Scientist: The target is a periplasmic protein from Neisseriaceae: MPFRLFLGILCGLSMVAPVYAQGQPDTVGDFIQKKKVIVDTSKAELCFADDRQCHPVLIGVATPKGTFGLTLNSTDKPGYGGEVIGFKQEGDFLFALHRVWNQIPSERRNERIASPSVSDRIMTNGCINVSDAVYEKLRHYFVLEVI

The starting minibinder is: NLTEEEVLELIEDIIDEIVEIYENEDVDDRRTRRRIRRRAEYAFRLLQQFAELFQNLRLVHKVANFLILAANDVEVSEYVIEDDDDSDGLEIVQ

Folding the sequences together gives this model.
């Protein structure tokens, strides 16, 4: 009966109450929404919900839409910098957010992600390419919505 | 001051309580679902409130995925569950 102890833990020492009082969100849904990122496929753009900062990304016509949980996946495959953020598995394929993948230089992905033209940024096979700085921030977010 | 291990123990205790509810109660009952949701949200708040302490982000994401499912507040199409192997068996879509 391990969950009787949850109430006992809360009542055992007053230091539990101070921890729970600090920094808590205002409503039931707020904390999940604060650690959400939104990719708008019509804009090829990723926005962090908590600070409203938006960044250009590379996407593809096959980029899945929906709401997804995020996992950090190690990889030794070349071009990913050792890690990707998986959001959907289809059979043997993993859709992920990852750093700009440059193993085919003729695709010019570094130039494309810097382009103000949305059509220049719709060119992947379905994964979402992000800048290195955006990737490091993304590692601290838990939910992806693709619209 | 709480450590990463101490915060994860608090969250694990909450998860254990949610599992106990799943095992012993009718999860189709609206009051039972609300109790599960409130516990999951509380654990998720701890996860976010202490986010800067966590070094094992892979474990944190597994925990967050469980808590999001338990909260049932977000319609999620699919979760990717990291196994003991890295992504070696999967083809990453570029």
């Amino acid at each position: 009966m391990p969950f009787r102890l949850f109430l006992g833990i809360l009542c055992g020492l007053s230091m539990v109450a101070p921890v729970y009082a600090q920094g808590q969100p205002d409503t039931v849904g707020d904390f999940i929404q604060k650690k959400k990122v939104i990719v708008d496929t019509s804009k090829a753009e990723l926005c962090f919900a908590d600070d409203r900062q938006c960044h250009p990304v590379l996407i593809g016509v096959a980029t899945p839409k929906g709401t997804f949980g995020l996992t950090l996946n190690s990889t030794d495959k070349p071009g990913y910098g050792g890690e990707v953020i998986g959001f959907k598995q289809e059979g043997d394929f993993l859709f992920a957010l990852h750093r700009v993948w440059n193993q085919i230089p003729s695709e010019r992905r570094n130039e494309r992600i810097a382009s103000p033209s949305v059509s220049d940024r719709i060119m992947t096979n379905g994964c979402i390419n992000v800048s290195d700085a955006v990737y490091e921030k993304l590692r601290h977010y838990f939910v992806l919505e693709v619209i | 001051n709480l450590t990463e291990e101490e915060v994860l123990e608090l969250i694990e205790d909450i998860i254990d309580e949610i599992v106990e509810i799943y095992e012993n109660e009718d999860v189709d009952d609206r009051r039972t679902r609300r109790r599960i949701r409130r516990r999951a949200e509380y654990a998720f708040r701890l996860l976010q409130q202490f986010a800067e302490l966590f070094q094992n982000l892979r474990l944190v994401h597994k925990v967050a995925n469980f808590l999001i499912l338990a909260a049932n507040d977000v319609e999620v199409s699919e979760y990717v569950i990291e196994d003991d192997d890295d992504s070696d068996g999967l083809e990453i879509v570029q």

All structures and binding outcomes here are computer predictions, not measurements.

What does Ile15→Val + Val19→Arg + Asp86→Tyr do to the binder?

Colleague: Ile15 has no lasting target contact, Val19 grazes target Phe3, and Asp86 rests against target Ser74. Predicted binding is essentially unchanged, so the start remains the parent sequence. Tyr86 also reaches target Thr75 and hydrogen-bonds to Asp76, without net benefit in this combination.

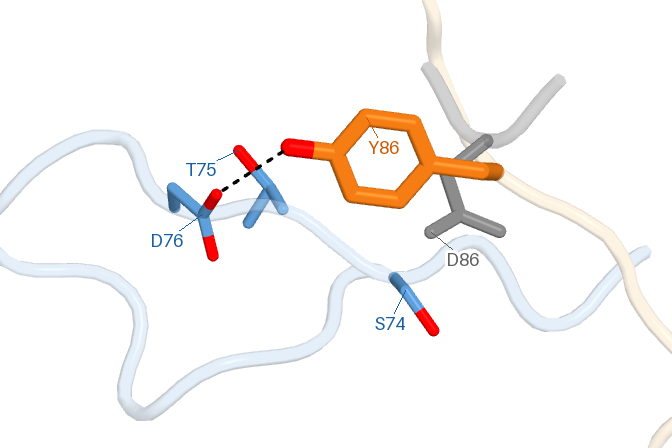
Asp86→Tyr, with the old side chain gray, the new one orange, and target Ser74, Thr75 and Asp76 blue. The close-ups each come from a single predicted structure, whose polar contacts are dashed; the text counts only contacts that most of the models share.

Scientist: What about Gln94→Arg?

Colleague: This last binder residue touches target Trp101 and pairs backbones with Asn125. The substitution is computed to be neutral and is left behind. Arginine preserves both contacts, though it sits near the like charge of target Arg109.

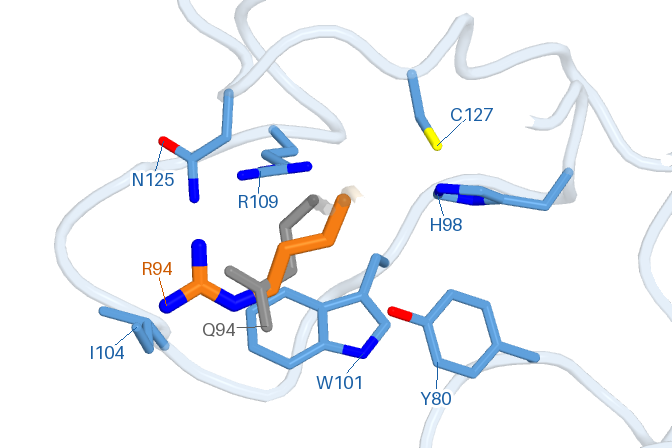
Gln94→Arg near target Trp101, Arg109 and Asn125.

Scientist: And Leu2→Ile + Leu46→His + Asn65→Ser?

Colleague: Only Asn65, in helix 4, steadily engages the target, hydrogen-bonding to its Leu70 backbone. The variant is a poorer predicted binder and cannot be placed reliably. Serine may be too short for that bond, but the other substitutions could contribute.

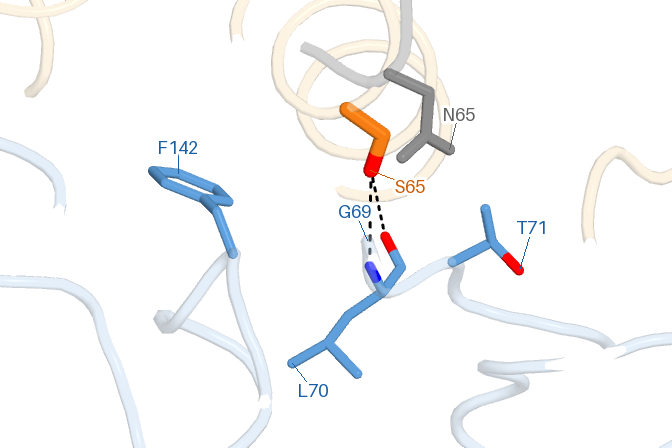
Asn65→Ser beside target Gly69, Leu70 and Thr71.

Scientist: How does Ala64→Gly fare?

Colleague: Ala64, also in helix 4, lies against target Phe142. Glycine is computed to be unfavorable, and the binding geometry becomes uncertain. Removing the methyl group probably costs a nonpolar contact and loosens the helix.

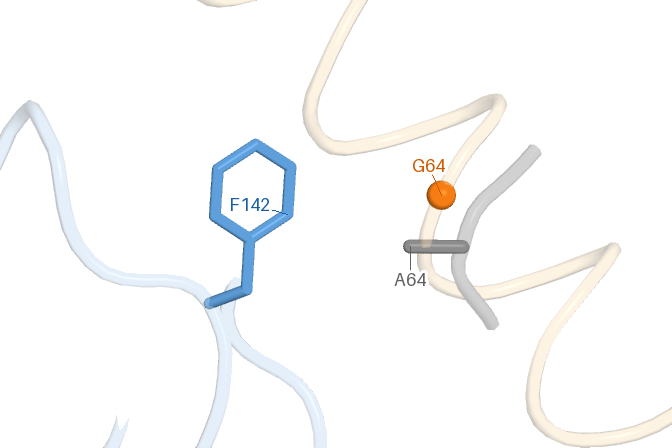
Ala64→Gly next to target Phe142.

Scientist: What happens with Leu57→Phe?

Colleague: Leu57 sits in the same helix, among target Leu72, Arg139 and His140. Phenylalanine makes a far poorer predicted binder, with no dependable placement. The site may require leucine's branched shape as well as its hydrophobicity.

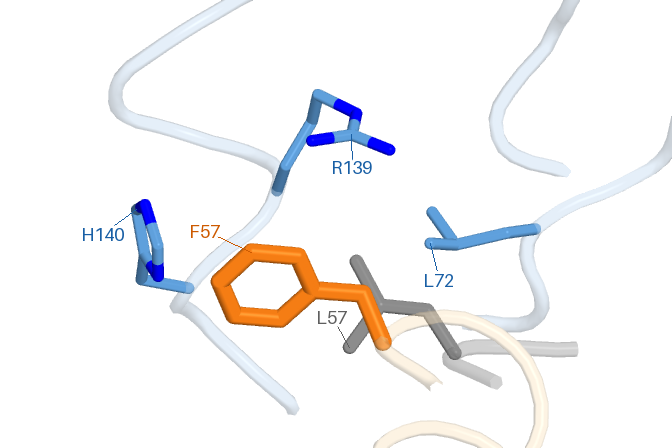
Leu57→Phe among target Leu72, Arg139 and His140.

Scientist: And His61→Asn, one turn along?

Colleague: His61 touches target Leu70, Leu72 and Phe142 and hydrogen-bonds to the Tyr141 backbone. The substitution is computed to be strongly unfavorable, leaving the complex ill defined. Histidine's ring likely combines packing and hydrogen bonding in a geometry that is hard to reproduce.

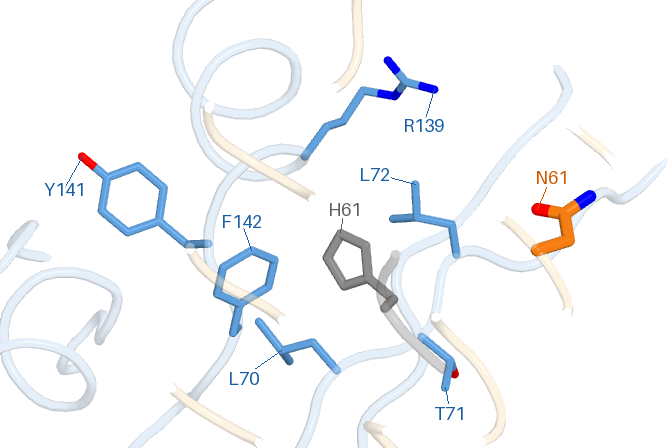
His61→Asn, overlaid on the parent's pose, near target Leu70, Leu72, Tyr141 and Phe142.

Scientist: What of Gln48→Ile + His61→Ser + Leu90→Tyr?

Colleague: His61 has those same partners. Gln48, in helix 2, meets target Phe31 and Lys35, while Leu90, in the binder's tail, contacts target Lys77, Gln89, Asp92 and Leu94. This is a much poorer predicted binder, with no trustworthy arrangement. Losing histidine could be enough, though the substitutions are not separated.

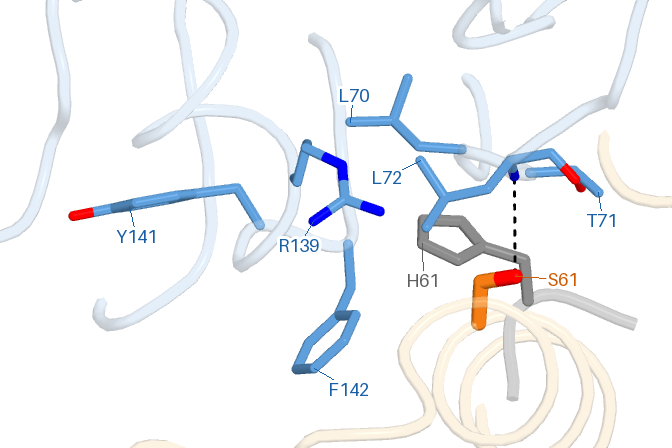
His61→Ser near target Leu70, Leu72, Tyr141 and Phe142.

Scientist: How about Ala51→Glu?

Colleague: Ala51, in helix 3, has no consistent partner. Glutamate gives a better predicted binder, which becomes the parent sequence. It forms a salt bridge with target Lys35, plausibly the source of the gain. The binder also shifts, its Phe44 trading target Ile32 and Phe142 for Val28.

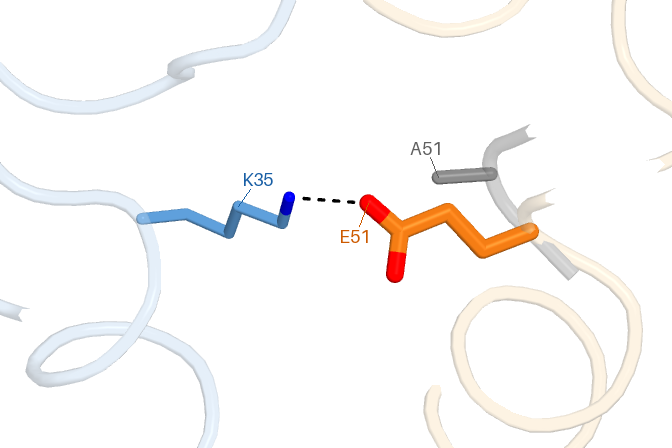
Ala51→Glu beside target Lys35.

Scientist: What does Asp13→Ile do?

Colleague: Asp13, in helix 1, makes no stable target contact. Predicted binding stays level, and the parent sequence stands. The binder repositions and Ile13 meets target Leu13, a nonpolar contact that apparently adds little.

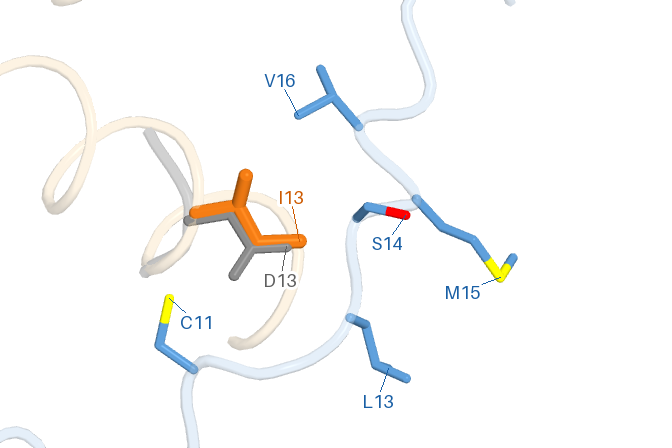
Asp13→Ile near target Leu13, with the old binder overlaid on the new pose.

Scientist: And Gln49→Leu?

Colleague: Gln49, in helix 2, also lacks a regular partner. Leucine is computed to be unfavorable. It finds no partner either, although the binder shifts and gains packing elsewhere. The contacts do not explain the decline.

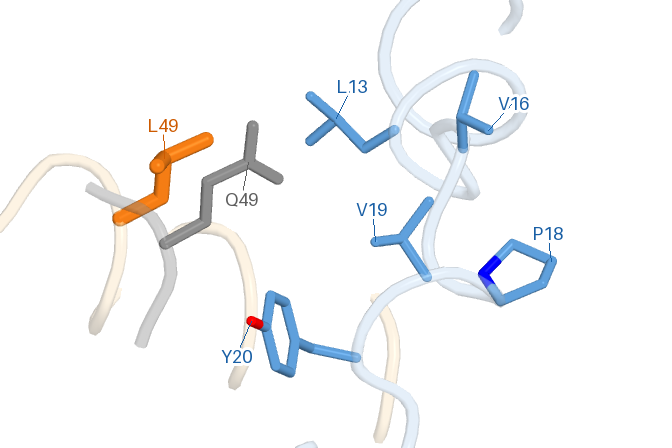
Gln49→Leu with target Val16, Pro18, Val19 and Tyr20.

Scientist: What about Glu9→Pro + Leu57→Lys + Asp86→Asn?

Colleague: Glu9 has no lasting contact, Leu57 now touches target Arg139 and His140, and Asp86 meets target Ser74. The result is a far poorer predicted binder whose position is unresolved. Lysine lacks leucine's shape and may repel target Arg139, while proline could disrupt helix 1.

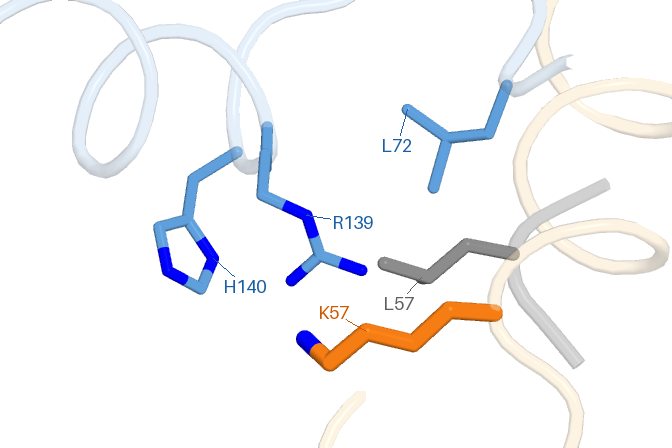
Leu57→Lys near target Leu72, Arg139 and His140.

Scientist: How does Leu67→Ile compare?

Colleague: Leu67, in helix 4, does not steadily touch the target. Isoleucine is computed to be favorable and joins the parent sequence. It contacts target Ile32, as binder Phe44 and Ala64 now do, suggesting a better-knit hydrophobic cluster. The gain comes despite binder Glu51 losing its salt bridge.

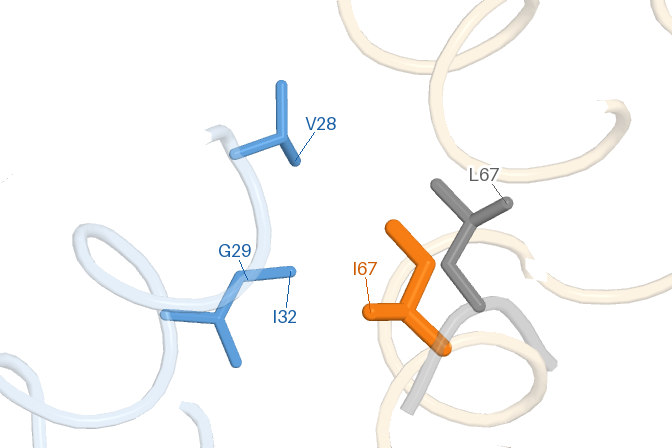
Leu67→Ile beside target Val28, Gly29 and Ile32.

Scientist: And Gln48→Met?

Colleague: Gln48 by now only brushes target Val28 and Phe31. Methionine makes no appreciable difference to predicted binding and is not kept. It merely skims target Tyr20 and Val28, so the position seems peripheral.

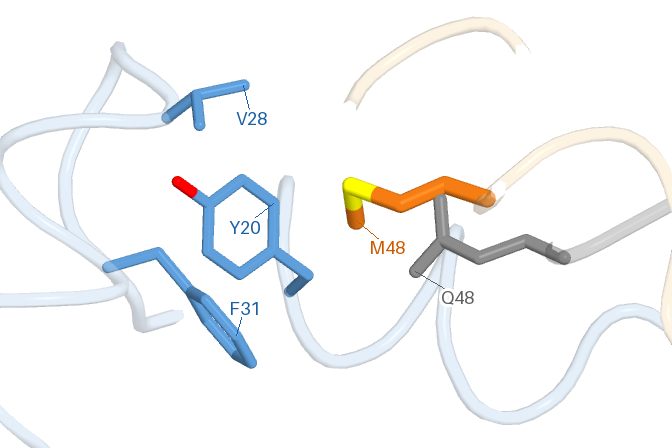
Gln48→Met near target Tyr20, Val28 and Phe31.

Scientist: What happens with His61→Tyr?

Colleague: His61 lies against target Leu70, Leu72 and Phe142, hydrogen-bonding to the Arg139 and Tyr141 backbones. Tyrosine is computed to be highly unfavorable. It adds contacts with target Thr71 and Leu138, but the binder moves, and its Ala64 and Ile67 lose target Ile32. Histidine's particular fit again seems important, with the larger ring perhaps displacing helix 4.

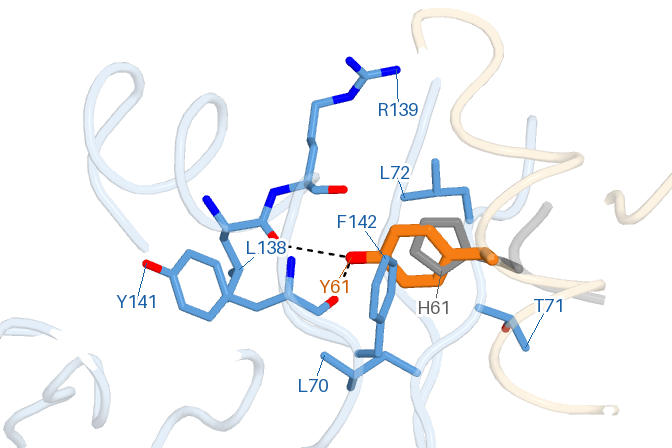
His61→Tyr among target Leu70, Leu72, Leu138, Arg139, Tyr141 and Phe142.

Scientist: What of Arg58→Val?

Colleague: Arg58, in helix 4, has only glancing contact with target Leu72 and Ser74. Predicted binding is much the same, so arginine stays. Valine just grazes target Leu72, suggesting that little depends on this side chain.

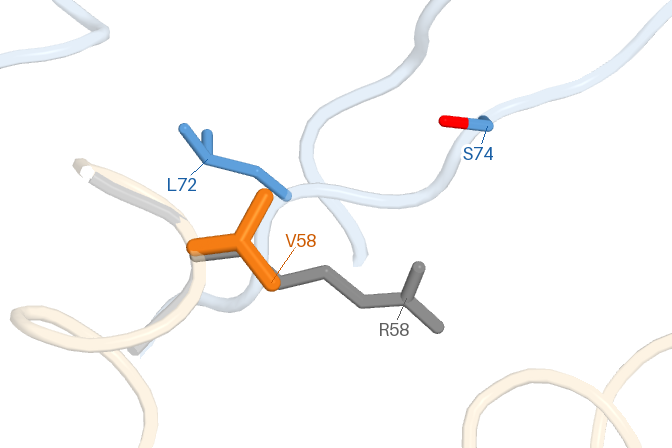
Arg58→Val near target Leu72 and Ser74.

Scientist: And Ile68→Leu + Ile92→Val + Val93→Leu?

Colleague: Ile68, in helix 4, touches target Ile32, Phe142 and Val143. In the tail, Ile92 meets target Thr75, Tyr80 and Val84, and Val93 lies along target Phe93 to Phe95 and Asn125 to Cys127. This variant is a better predicted binder and becomes the parent sequence. Leu68 retains target Ile32 and Val143, Val92 retains target Tyr80 and Val84, and Leu93 retains target Phe93, Phe95 and the backbone pairing with Leu94. With no new partners, the gain may reflect a more comfortable fit, but no single substitution can be credited.

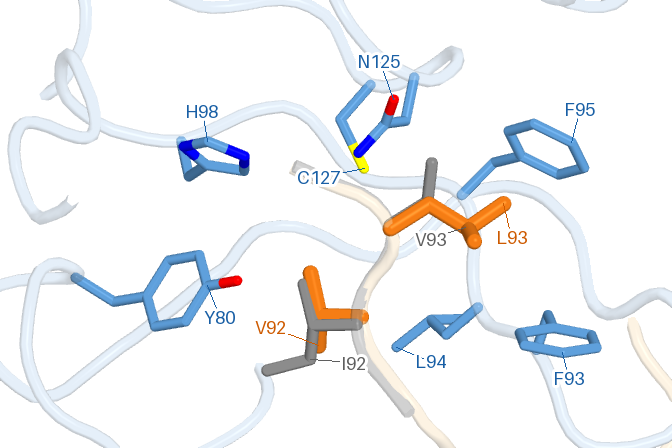
Ile92→Val + Val93→Leu near target Tyr80, Phe93, Leu94 and Phe95.

Scientist: How about Asn65→Val + Ser77→Asp + Leu90→Arg?

Colleague: Asn65 and the loop residue Ser77 hydrogen-bond to the backbones of target Leu70 and Gln89, respectively. Leu90 contacts target Lys77, Gln89, Asp92 and Leu94. Together the substitutions are computed to be very unfavorable. The binder shifts, Val65 and Asp77 lack those bonds, and Arg90 holds only target Gln89. Lost hydrogen bonds and lost packing could both matter.

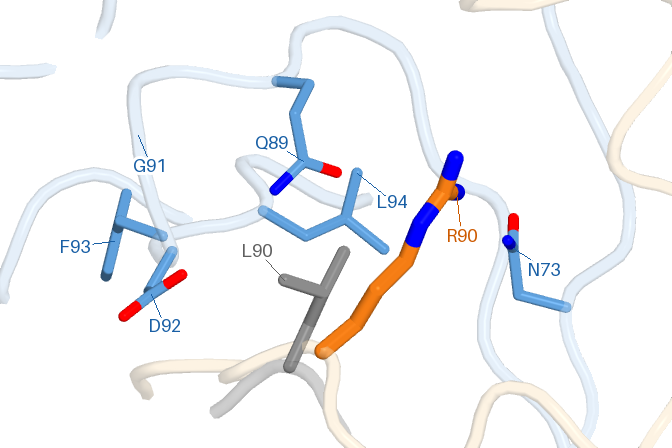
Leu90→Arg near target Gln89, Asp92 and Leu94.

Scientist: What does Phe44→Tyr do?

Colleague: Phe44, in helix 2, nestles among target Val28, Phe31, Ile32 and Phe142. Tyrosine yields a comparable predicted binder and is not adopted. It keeps target Val28 and Ile32, while binder Glu41 gains a hydrogen bond to the target's Gly29 backbone, possibly offsetting the reduced packing.

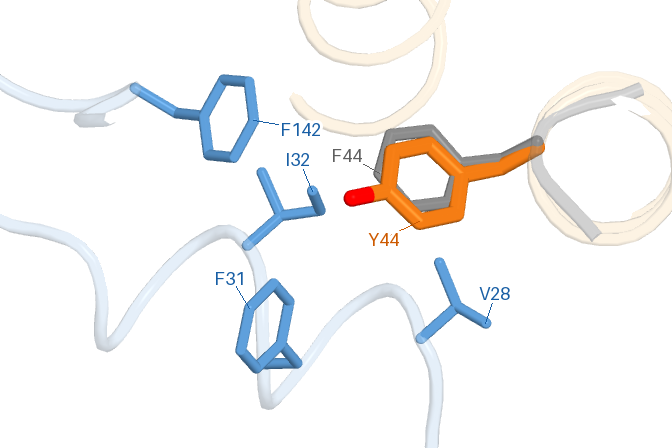
Phe44→Tyr among target Val28, Phe31, Ile32 and Phe142.

Scientist: Which design is best overall?

Colleague: The one carrying Ala51→Glu + Leu67→Ile + Ile68→Leu + Ile92→Val + Val93→Leu, a far better predicted binder than the start: NLTEEEVLELIEDIIDEIVEIYENEDVDDRRTRRRIRRRAEYAFRLLQQFEELFQNLRLVHKVANFILLAANDVEVSEYVIEDDDDSDGLEVLQ

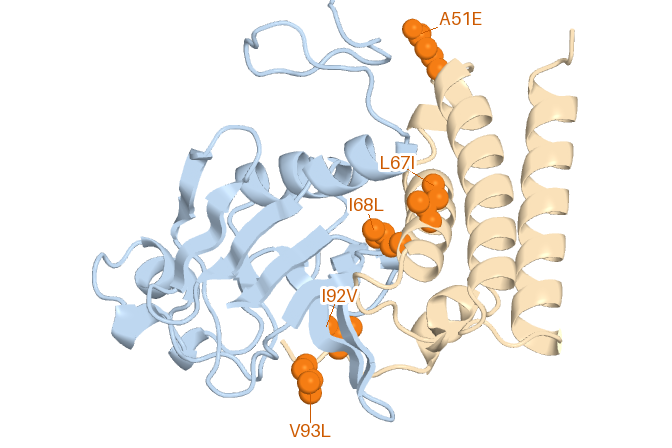
The final complex, with the target pale blue, the binder pale orange, and side chains that differ from the start as orange spheres.

Scientist: So what does this target want from a binder?

Colleague: The predictions favor a closely fitted helix 4. That means Leu57 against target Leu72, Arg139 and His140, with His61 and Asn65 hydrogen-bonding to the target backbone. Nonpolar binder residues Ala64, Ile67 and Leu68, helped by Phe44, cover the target patch around Ile32, Phe142 and Val143. Glutamate at binder position 51 is favored when introduced, though its salt bridge does not persist.

They also favor a tail that pairs backbones with target Asp92 and Leu94 and carries aliphatic side chains at binder positions 90, 92 and 93. The evidence for those positions, and for 65 and 68, comes from combined substitutions.

They argue against replacing the binder's His61 with either asparagine or tyrosine, and against phenylalanine at 57, glycine at 64 and leucine at 49. Positive charge at 57 or 90 is suspect too. In these models, side chains that fit matter more than additional contacts.